# Two Helices on a TerB Protein: Reading a Binder Design Round by Round

The target is a TerB family tellurite resistance protein from Maribacter sp.

Target sequence: MENIKEKLHHNLGKLFYAVAMADKKIEVEEITVFKTEIRNRWGDPDVKQNELAVKGHHEIINVFTQLQAITAESDSCFNEFSEFYNEHKNLFSTDIKKRIWNTAQAIALSFAHKNKSELILLAKLKILLEK

Starting binder sequence: SEEIEELEEKMDKLFEKLKKLFDKVDEGWDKLIEEGEEEARKEIERVVGELEEVLEEIEELEAELAKLKAAQ

Modelled complex:
Amino acid sequence: MENIKEKLHHNLGKLFYAVAMADKKIEVEEITVFKTEIRNRWGDPDVKQNELAVKGHHEIINVFTQLQAITAESDSCFNEFSEFYNEHKNLFSTDIKKRIWNTAQAIALSFAHKNKSELILLAKLKILLEK
Amino acid sequence: SEEIEELEEKMDKLFEKLKKLFDKVDEGWDKLIEEGEEEARKEIERVVGELEEVLEEIEELEAELAKLKAAQ
Repeated sequence: MENIKEKLHHNLGKLFYAVAMADKKIEVEEITVFKTEIRNRWGDPDVKQNELAVKGHHEIINVFTQLQAITAESDSCFNEFSEFYNEHKNLFSTDIKKRIWNTAQAIALSFAHKNKSELILLAKLKILLEK
Repeated sequence: SEEIEELEEKMDKLFEKLKKLFDKVDEGWDKLIEEGEEEARKEIERVVGELEEVLEEIEELEAELAKLKAAQ
């Protein structure tokens, strides 16, 4: 990772994996939903958007897949994102924070009919992003 | 047990409160962006503080429920 945009997308992969893995299980069908959400929100937009959000989907999905392959723990991945956030707060404009939140929410709602572990992680994320 | 049921019911209410607080923070940001009001900033800070308190309470109740269930 040789630039700050790629580091951001790398750490977003950790965050979104942590959300998806909050109840310690990811189904194959859920991976497809995840990739669709990431491409829609961090891919190639039809209109001009925040440069930090554009074309991030490859790195985000790649990191997610690597973490899934080793069955990385949700809490560890969230903590790594939290450390990156606290060290690089200047990257996290209101637009980027809103995009992150909307993405995390979509992942959590798509993966679970009702899942308390995902709601707890969403609360932690919301608190982090507002500090 | 009746005690476990009471704590589980309290837990469910706390999760419903979390969902409402998510909406309140989002609404506060919408108002701040559209109207630029200092009161909206204060409300966001207040609601985030409430989120922290609710999350702590959920974690405490989860620990208490685990102890009660292990004792049965």

Every structure and every binding outcome described here was computed, not measured in a laboratory.

## 1. Lys19Glu and Glu62Lys

What the Lys19Glu and Glu62Lys variant does to predicted binding, relative to the parent sequence (the best design so far), is essentially nothing. The parent sequence therefore stays as it is. Residue 19 is on the binder's first helix, where Lys19 lies against target Leu119, and Glu19 does the same. Residue 62, on the second helix, only grazes target Ile120 with either side chain. The two substitutions reverse charge in opposite directions, but neither changes its listed contact, which fits the flat result.

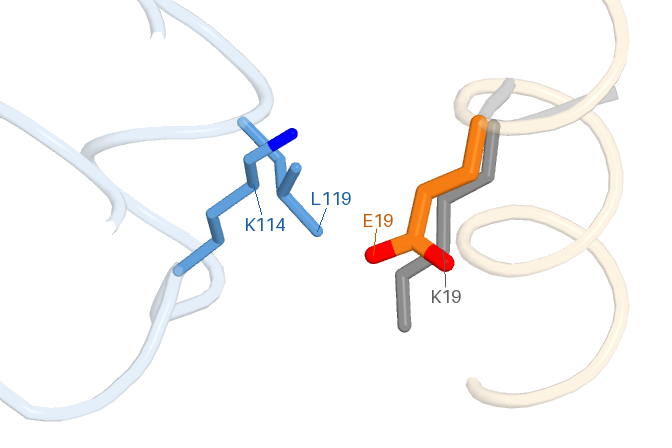
Lys19Glu on the binder, with the old side chain in gray, the new one in orange and target residues Lys114 and Leu119 in blue. These views use one predicted model apiece and draw its polar contacts as dashes; the text follows the consensus of the predictions, so the two can differ.

## 2. Asp12Glu, Phe15Leu, Glu59Arg and Glu62Tyr

Asp12Glu, Phe15Leu, Glu59Arg and Glu62Tyr on the binder: predicted binding is far down versus the parent sequence, and none of the four is kept. On helix 1, Asp12 forms a salt bridge with target Lys116; Glu12 has the same charge but makes no steady contact. Phe15 packs against target Lys116, Leu119 and Ile120, and the smaller Leu15 loses Ile120. On helix 2, Arg59 gives up a faint contact with target Lys124, while Tyr62 gains packing on Lys116 and Ile120. Binder Ile33 also picks up target Thr94. A likely reason for the drop is the lost charge pairing at Lys116, though the round cannot separate it from the other changes.

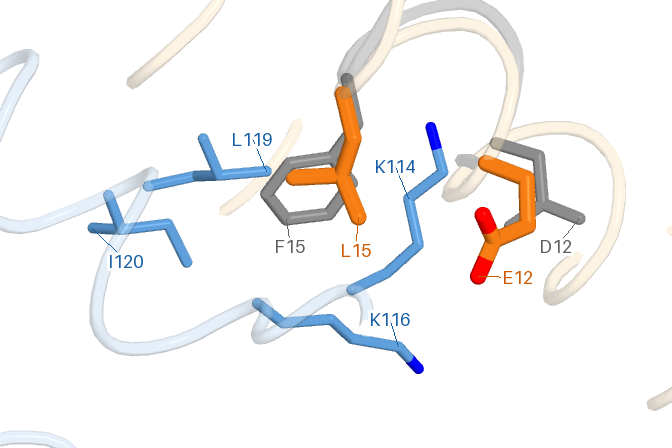
Asp12Glu and Phe15Leu on the binder, beside target residues Lys114, Lys116, Leu119 and Ile120.

## 3. Asp12Phe, Phe15Asp, Asp26Pro and Val48Glu

Carrying Asp12Phe, Phe15Asp, Asp26Pro and Val48Glu, the binder is predicted to attach far less firmly, so the parent sequence is unchanged. In that parent, Asp12 pairs with target Lys116, Phe15 packs on Lys116, Leu119 and Ile120, and Asp26 hydrogen-bonds to target Trp101, all from helix 1. Val48, on helix 2, rests on target Glu130. The model cannot place the variant reliably, so its new contacts can't be read. One plausible contributor is Phe15Asp, which puts a charge where an aromatic ring met greasy Leu119 and Ile120.

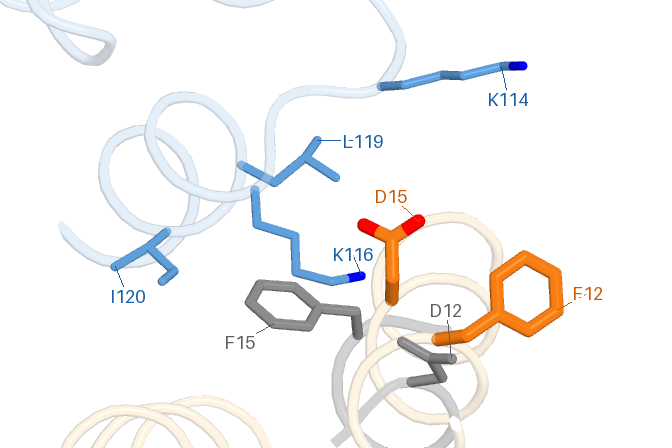
Asp12Phe and Phe15Asp on the binder, beside target residues Lys114, Lys116, Leu119 and Ile120.

## 4. Met11Leu, Asp26Asn, Glu52Arg and Glu62Gln

In this round, Met11Leu, Asp26Asn, Glu52Arg and Glu62Gln together appear to boost predicted binding, and all four are carried forward. On helix 1, Asn26 keeps the hydrogen bond to target Trp101 that Asp26 made and adds one to Lys126. Nearby, binder Trp29 gains packing on target Lys98, Trp101 and Lys126. On helix 2, Arg52 still packs on target Ile127 but loses Glu52's salt bridge with Lys131. Residues 11 and 62 have only marginal contacts at most. The added polar contacts of Asn26 may help, but the gain belongs to the set as a whole.

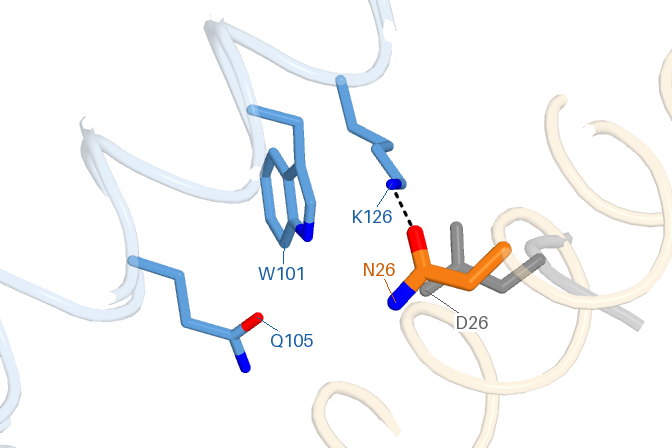
Asp26Asn on the binder, beside target residues Trp101, Gln105 and Lys126.

## 5. Trp29Ser and Ile33Val

Per the model, Trp29Ser and Ile33Val probably enhance recognition of the target, and both join the parent sequence. The contacts at these helix 1 positions shrink. Trp29 packs broadly, on target Thr94, Lys97, Lys98, Trp101, Lys126, Leu129 and Glu130, and hydrogen-bonds to Glu130; Ser29 only brushes Lys98 and Lys126. Val33 keeps Lys98 but loses Thr94. Elsewhere, binder Leu18 and Phe22 now pack on target Leu119, and Asn26 exchanges its bond to Lys126 for one to Gln105. Removing a bulky ring may let these neighbors settle closer, but the contacts alone don't prove it.

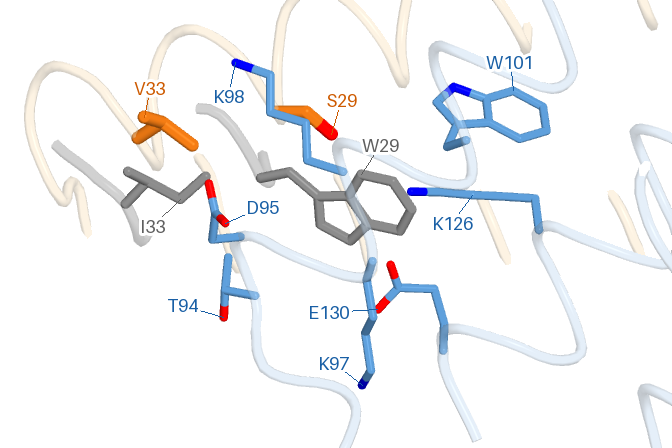
Trp29Ser and Ile33Val on the binder, beside target residues Thr94, Asp95, Lys97, Lys98, Trp101, Lys126 and Glu130.

## 6. Leu18Tyr, Phe22Tyr, Arg52Pro and Gln62Met

What the Leu18Tyr, Phe22Tyr, Arg52Pro and Gln62Met variant does to predicted binding, relative to the parent sequence, is reduce it by a wide margin. The substitutions are dropped. Leu18 and Phe22 sit on helix 1: the first packs on target Leu119 and Ala123, the second on Trp101, Leu119, Leu122 and Ala123. On helix 2, Arg52 packs on target Ile127 and Gln62 scarcely meets Ile120. No trustworthy placement emerges for the variant. Both tyrosines bring a polar hydroxyl to a greasy surface, which may contribute, but Arg52Pro is just as much a suspect.

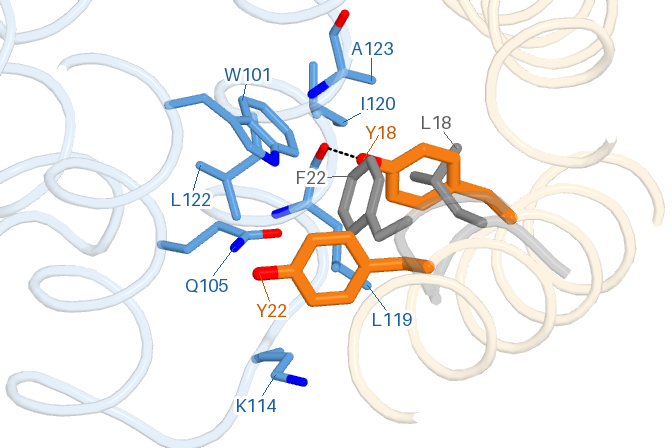
Leu18Tyr and Phe22Tyr on the binder, beside target residues Trp101, Gln105, Lys114, Leu119, Ile120, Leu122 and Ala123.

## 7. Lys24Glu, Gly28Leu, Glu34Asp and Leu51Ile

Lys24Glu, Gly28Leu, Glu34Asp and Leu51Ile on the binder: predicted binding is up versus the parent sequence, and all four are adopted. Residues 24 and 28, on helix 1, have no steady target contact before or after. Further along that helix, Glu34 also makes none, whereas Asp34 forms a salt bridge with target Lys98. On helix 2, Leu51 packs on target Lys126, and Ile51 packs instead on Ala123 and Ile127. Binder Leu55 loses Lys124. The new pairing of opposite charges at Lys98 is a reasonable partial explanation, but no substitution was tested alone.

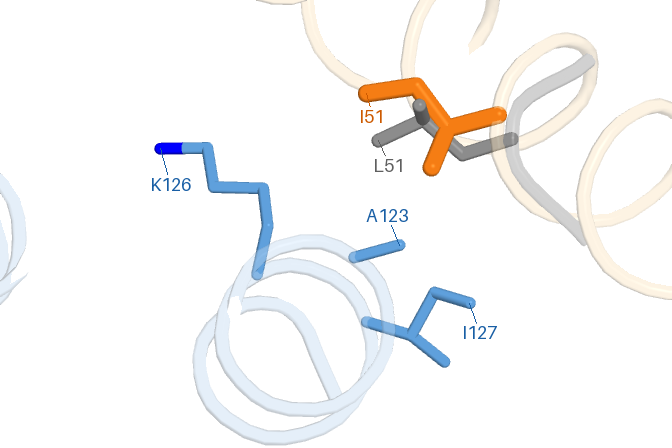
Leu51Ile on the binder, beside target residues Ala123, Lys126 and Ile127.

## 8. Leu18Phe, Phe22Tyr, Asp34Ser and Ile44Trp

Carrying Leu18Phe, Phe22Tyr, Asp34Ser and Ile44Trp, the binder is expected to attach far less firmly, and the parent sequence stands. On helix 1, Phe18 keeps target Leu119 and Ala123 and adds Ile120, while Tyr22 loses Trp101. Ser34 has no charge to pair with target Lys98, so that salt bridge goes. On helix 2, Trp44 gains a hydrogen bond to Glu130 and packing on Lys131. Asn26 turns from Trp101 toward Lys126, and Ser29 bonds to Glu130. New contacts thus accompany a poor prediction; the lost charge pair may be part of the cost.

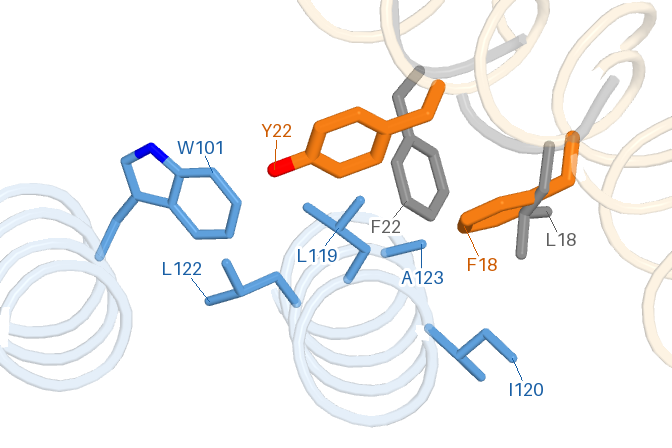
Leu18Phe and Phe22Tyr, with the old binder laid onto the new pose, beside target residues Trp101, Leu119, Ile120, Leu122 and Ala123.

## 9. Phe15Asn, Phe22Ile, Asn26Asp and Ile58Leu

In this round, Phe15Asn, Phe22Ile, Asn26Asp and Ile58Leu together appear to compromise predicted binding severely, and none is retained. In the parent sequence, Phe15 packs on target Lys116, Leu119 and Ile120; Phe22 covers Trp101, Leu119, Leu122 and Ala123; Asn26 hydrogen-bonds to Trp101 and Gln105. These are all on helix 1, while Ile58 packs on Ile120 from helix 2. The variant's own pose is too uncertain to interpret. Losing two aromatic rings from the greasy part of the interface is a likely contributor.

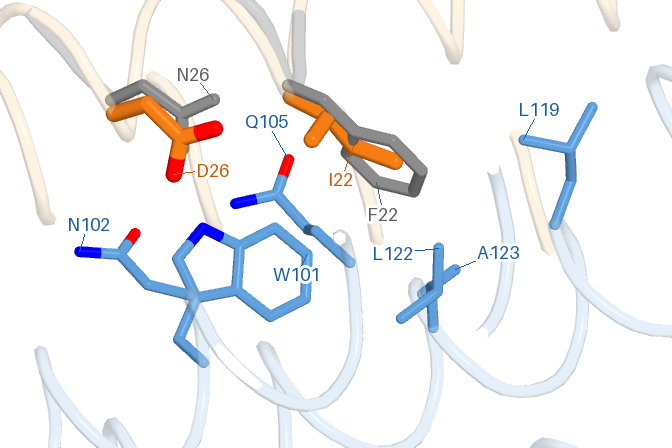
Phe22Ile and Asn26Asp, with the variant laid onto the earlier design's pose, beside target residues Trp101, Asn102, Gln105, Leu119, Leu122 and Ala123.

## 10. Phe22Tyr, Ser29Arg, Ile51Val and Arg52Ser

Per the model, Phe22Tyr, Ser29Arg, Ile51Val and Arg52Ser probably impair recognition of the target, and by a large amount. The parent sequence is kept. There, helix 1 presents Phe22 to target Trp101, Leu119, Leu122 and Ala123, with Ser29 lightly touching Lys98 and Lys126. Helix 2 sets Ile51 on Ala123 and Ile127, and Arg52 on Ile127. The variant has no dependable pose to compare. Ser29Arg places positive charge near target lysines, a possible source of repulsion, but the other substitutions could matter as much.

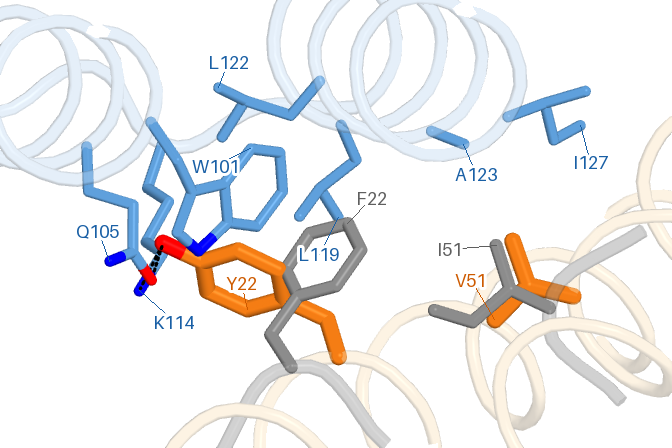
Phe22Tyr and Ile51Val on the binder, beside target residues Trp101, Gln105, Lys114, Leu119, Leu122, Ala123 and Ile127.

## 11. Lys19Glu and Phe22Gln

What the Lys19Glu and Phe22Gln variant does to predicted binding, relative to the parent sequence, is reduce it greatly, so neither substitution is kept. Both are on helix 1. Glu19 still packs on target Leu119, as Lys19 did. Phe22, however, gives up its packing on Trp101, Leu119, Leu122 and Ala123, and the Gln22 side chain instead hydrogen-bonds to the backbone of Leu119. Binder Val25 loses Trp101, and Leu55 shifts from Ala123 to Lys124. Swapping an aromatic ring for a polar side chain in a greasy pocket is the likelier cause, since Lys19Glu was also part of the neutral first round.

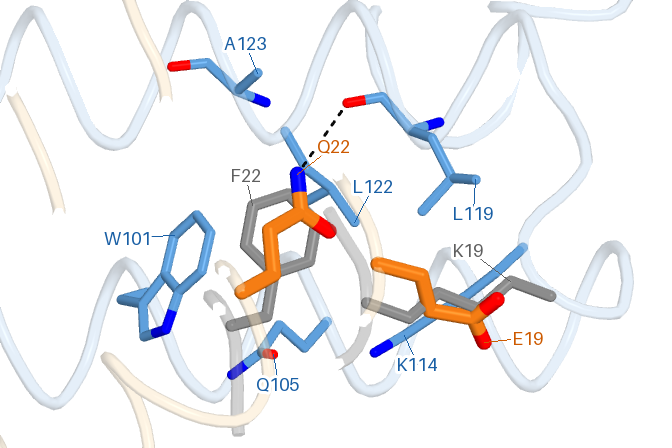
Lys19Glu and Phe22Gln on the binder, beside target residues Trp101, Gln105, Lys114, Leu119, Leu122 and Ala123.

## 12. Glu16Gly, Val25Asp, Glu39Ser and Glu59Leu

Glu16Gly, Val25Asp, Glu39Ser and Glu59Leu on the binder: predicted binding is about flat versus the parent sequence, which is not replaced. Residue 16 on helix 1 and residue 39 on helix 2 make no steady target contact in either version. Val25, on helix 1, packs on target Trp101 and Lys126; Asp25 loses Trp101 but forms a salt bridge with Lys126. On helix 2, Leu59 loses Glu59's salt bridge with Lys124 and merely grazes Ile120. Binder Ile44 also leaves Glu130. One charge pair gained and another lost may roughly cancel.

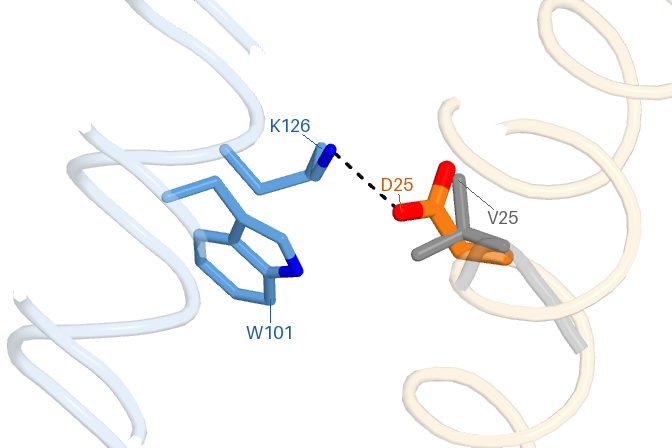
Val25Asp on the binder, beside target residues Trp101 and Lys126.

## 13. Asp12Leu, Lys19Arg, Phe22Met and Arg52Glu

Carrying Asp12Leu, Lys19Arg, Phe22Met and Arg52Glu, the binder is predicted to attach far less firmly, and the parent sequence remains in place. The modelled pose also changes, so contacts can't be compared like for like. On helix 1, Leu12 loses the salt bridge with target Lys116, Arg19 moves from Leu119 to Ile127 and pairs with Glu130, and Met22 meets only Ala123 and Lys124. On helix 2, residue 52 goes from Ile127 to Leu119. Uncharged Leu12 cannot pair with Lys116, which may help explain the loss of the original arrangement.

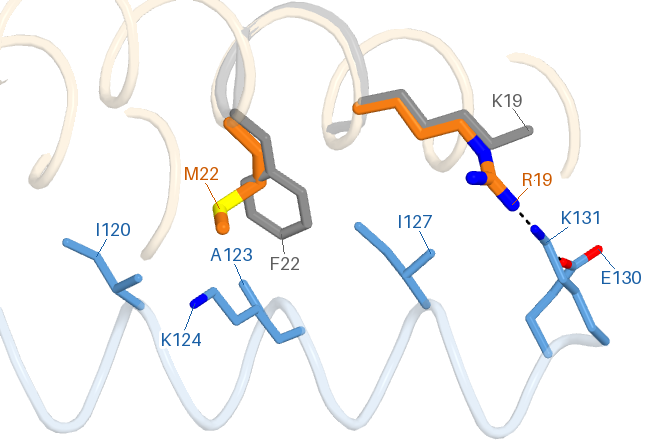
Lys19Arg and Phe22Met, with the old binder laid onto the new pose, beside target residues Ile120, Ala123, Lys124, Ile127, Glu130 and Lys131.

## 14. Lys19Glu and Ser29Trp

In this round, Lys19Glu and Ser29Trp together appear to compromise predicted binding, and the parent sequence is left alone. Both sit on helix 1. Glu19 keeps the packing on target Leu119. Trp29 replaces Ser29's light touches with packing on Lys97, Lys98 and Glu130, yet neighbors lose ground: Val25 leaves Trp101, Leu32 leaves Thr94, and Ile44 on helix 2 leaves Glu130. The bulk of tryptophan may displace them, which would agree with the result of removing it in round 5.

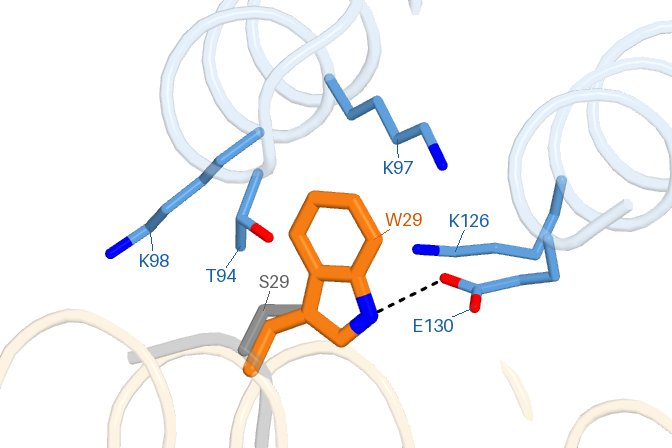
Ser29Trp on the binder, beside target residues Thr94, Lys97, Lys98, Lys126 and Glu130.

## 15. Phe15Val, Asp30Met, Leu32Ser and Gln62Leu

Per the model, Phe15Val, Asp30Met, Leu32Ser and Gln62Leu probably impair recognition of the target, and none is carried forward. On helix 1, Val15 keeps target Lys116 but loses Leu119 and Ile120. Met30 drops Asp30's salt bridge with Lys98, and Ser32 exchanges packing on Thr94 for a faint touch on Lys98. Residue 62, on helix 2, still only skims Ile120. Val25, Val33 and Ile44 each lose a contact too, while Leu11 and Leu55 gain packing on Lys116 and Lys124. Valine's smaller size plausibly explains the reduced reach at position 15, but not the whole result.

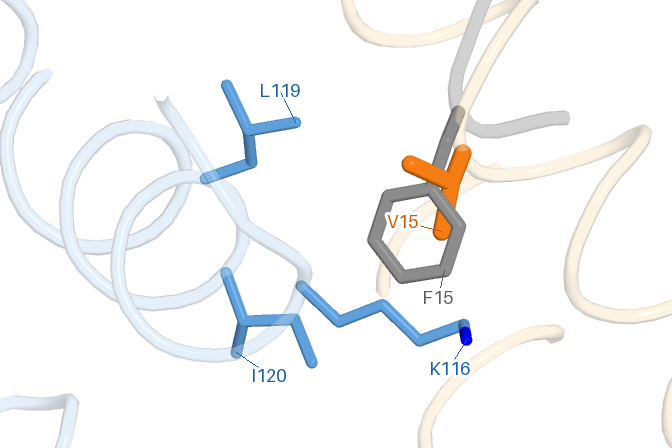
Phe15Val on the binder, beside target residues Lys116, Leu119 and Ile120.

## 16. Asp34Met and Val48Tyr

What the Asp34Met and Val48Tyr variant does to predicted binding, relative to the parent sequence, is reduce it by a wide margin, and both substitutions are set aside. In the parent, Asp34 on helix 1 forms a salt bridge with target Lys98, and Val48 on helix 2 packs on Lys126, Ile127 and Glu130. The variant gives no reliable pose, so the fate of those contacts is unknown. Methionine has no charge to offer Lys98, which may be part of the problem; the larger Tyr48 may be another part.

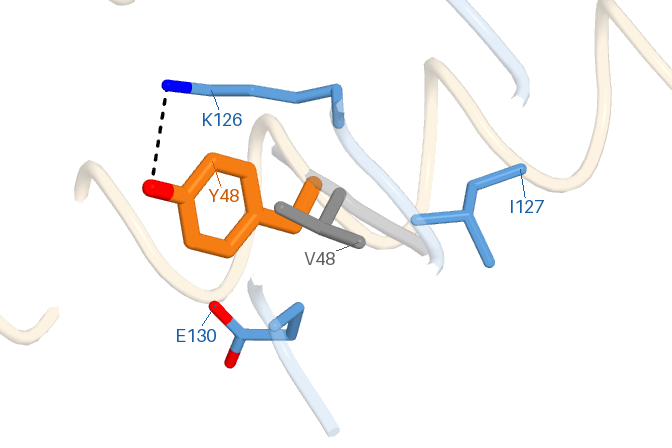
Val48Tyr on the binder, beside target residues Lys126, Ile127 and Glu130.

## 17. Phe15Tyr, Ser29Ala, Leu32Arg and Leu55Met

Phe15Tyr, Ser29Ala, Leu32Arg and Leu55Met on the binder: predicted binding is down versus the parent sequence, which again stays. On helix 1, Tyr15 keeps target Lys116 and Ile120 but loses Leu119, Ala29 barely meets Lys98, and Arg32 no longer packs on Thr94. On helix 2, Met55 holds Ile120 and Ala123 and adds Lys124 and Ile127. Val33, Ile44 and Val48 each lose a contact. Tyrosine's added polarity may suit Leu119 poorly, though the decline can't be assigned to one substitution.

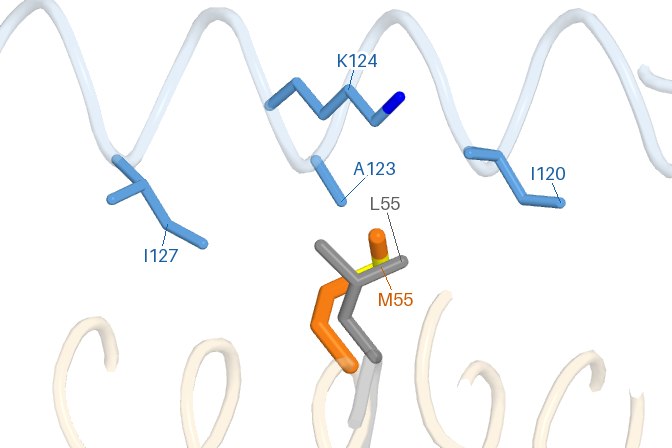
Leu55Met on the binder, beside target residues Ile120, Ala123, Lys124 and Ile127.

## 18. Phe15Trp and Leu18Trp

Carrying Phe15Trp and Leu18Trp, the binder is expected to attach far less firmly, and neither is accepted. On helix 1 of the parent sequence, Phe15 packs on target Lys116, Leu119 and Ile120, and Leu18 on Leu119 and Ala123. The variant can't be placed with confidence, so no replacement contacts can be described. Tryptophan is greasy enough for this surface, which makes its size the more likely difficulty.

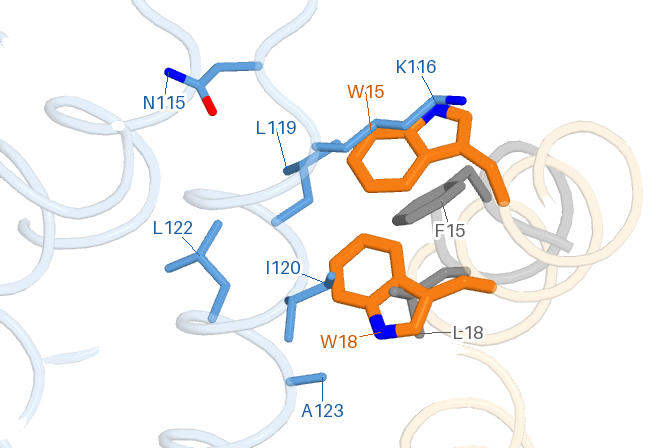
Phe15Trp and Leu18Trp on the binder, beside target residues Asn115, Lys116, Leu119, Ile120, Leu122 and Ala123.

## The best design

The best design is the parent sequence as it stood after round 7, combining the substitutions from rounds 4, 5 and 7. It is predicted to bind far better than the starting binder, and its modelled interface is confident.

Final binder sequence: SEEIEELEEKLDKLFEKLKKLFDEVNELSDKLVDEGEEEARKEIERVVGEIREVLEEIEELQAELAKLKAAQ

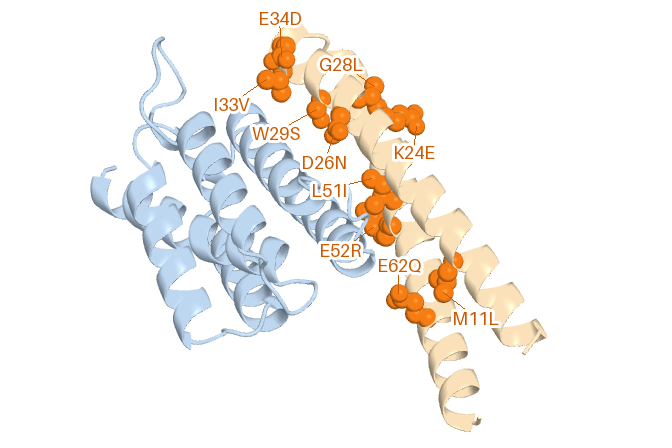
The whole final complex, with the target in pale blue, the binder in pale orange and the side chains that differ from the start as orange spheres.

## What this target wants from a binder

The predictions favor a greasy stripe on helix 1, set against target Trp101, Leu119, Ile120, Leu122 and Ala123. Phe22 is its clearest member: tyrosine, isoleucine, glutamine and methionine all accompany large predicted losses. Phe15 also looks well suited, as every smaller, polar, charged or larger replacement tried there comes with a loss. Leu18 seems to be the right size, since its aromatic replacements all fare badly. Most of these tests changed several residues at once, so the pattern is stronger than any single case.

Around the stripe, the target offers lysines, and the predictions favor acidic partners: Asp12 for Lys116, and Asp30 and Asp34 for Lys98. Length may matter, because glutamate at 12 and at 34 makes no steady contact. Position 25 seems more tolerant, with valine and aspartate in designs predicted to perform alike. At 26, asparagine is the favored choice, bonding to Trp101 and Gln105.

Helix 2 favors medium-sized greasy side chains at 48, 51, 55 and 58, facing Ile120, Ala123, Ile127 and nearby residues. The evidence there is thinner, as no change was isolated.

The predictions advise against bulk at 29, where small serine sits in the best design, and against polar groups in the greasy stripe. They also give no support to proline at 26 or 52, a residue that generally fits poorly inside a helix. Finally, more contact is not always better: rounds 5 and 8 show predicted binding moving against the contacts gained or lost at the substituted positions.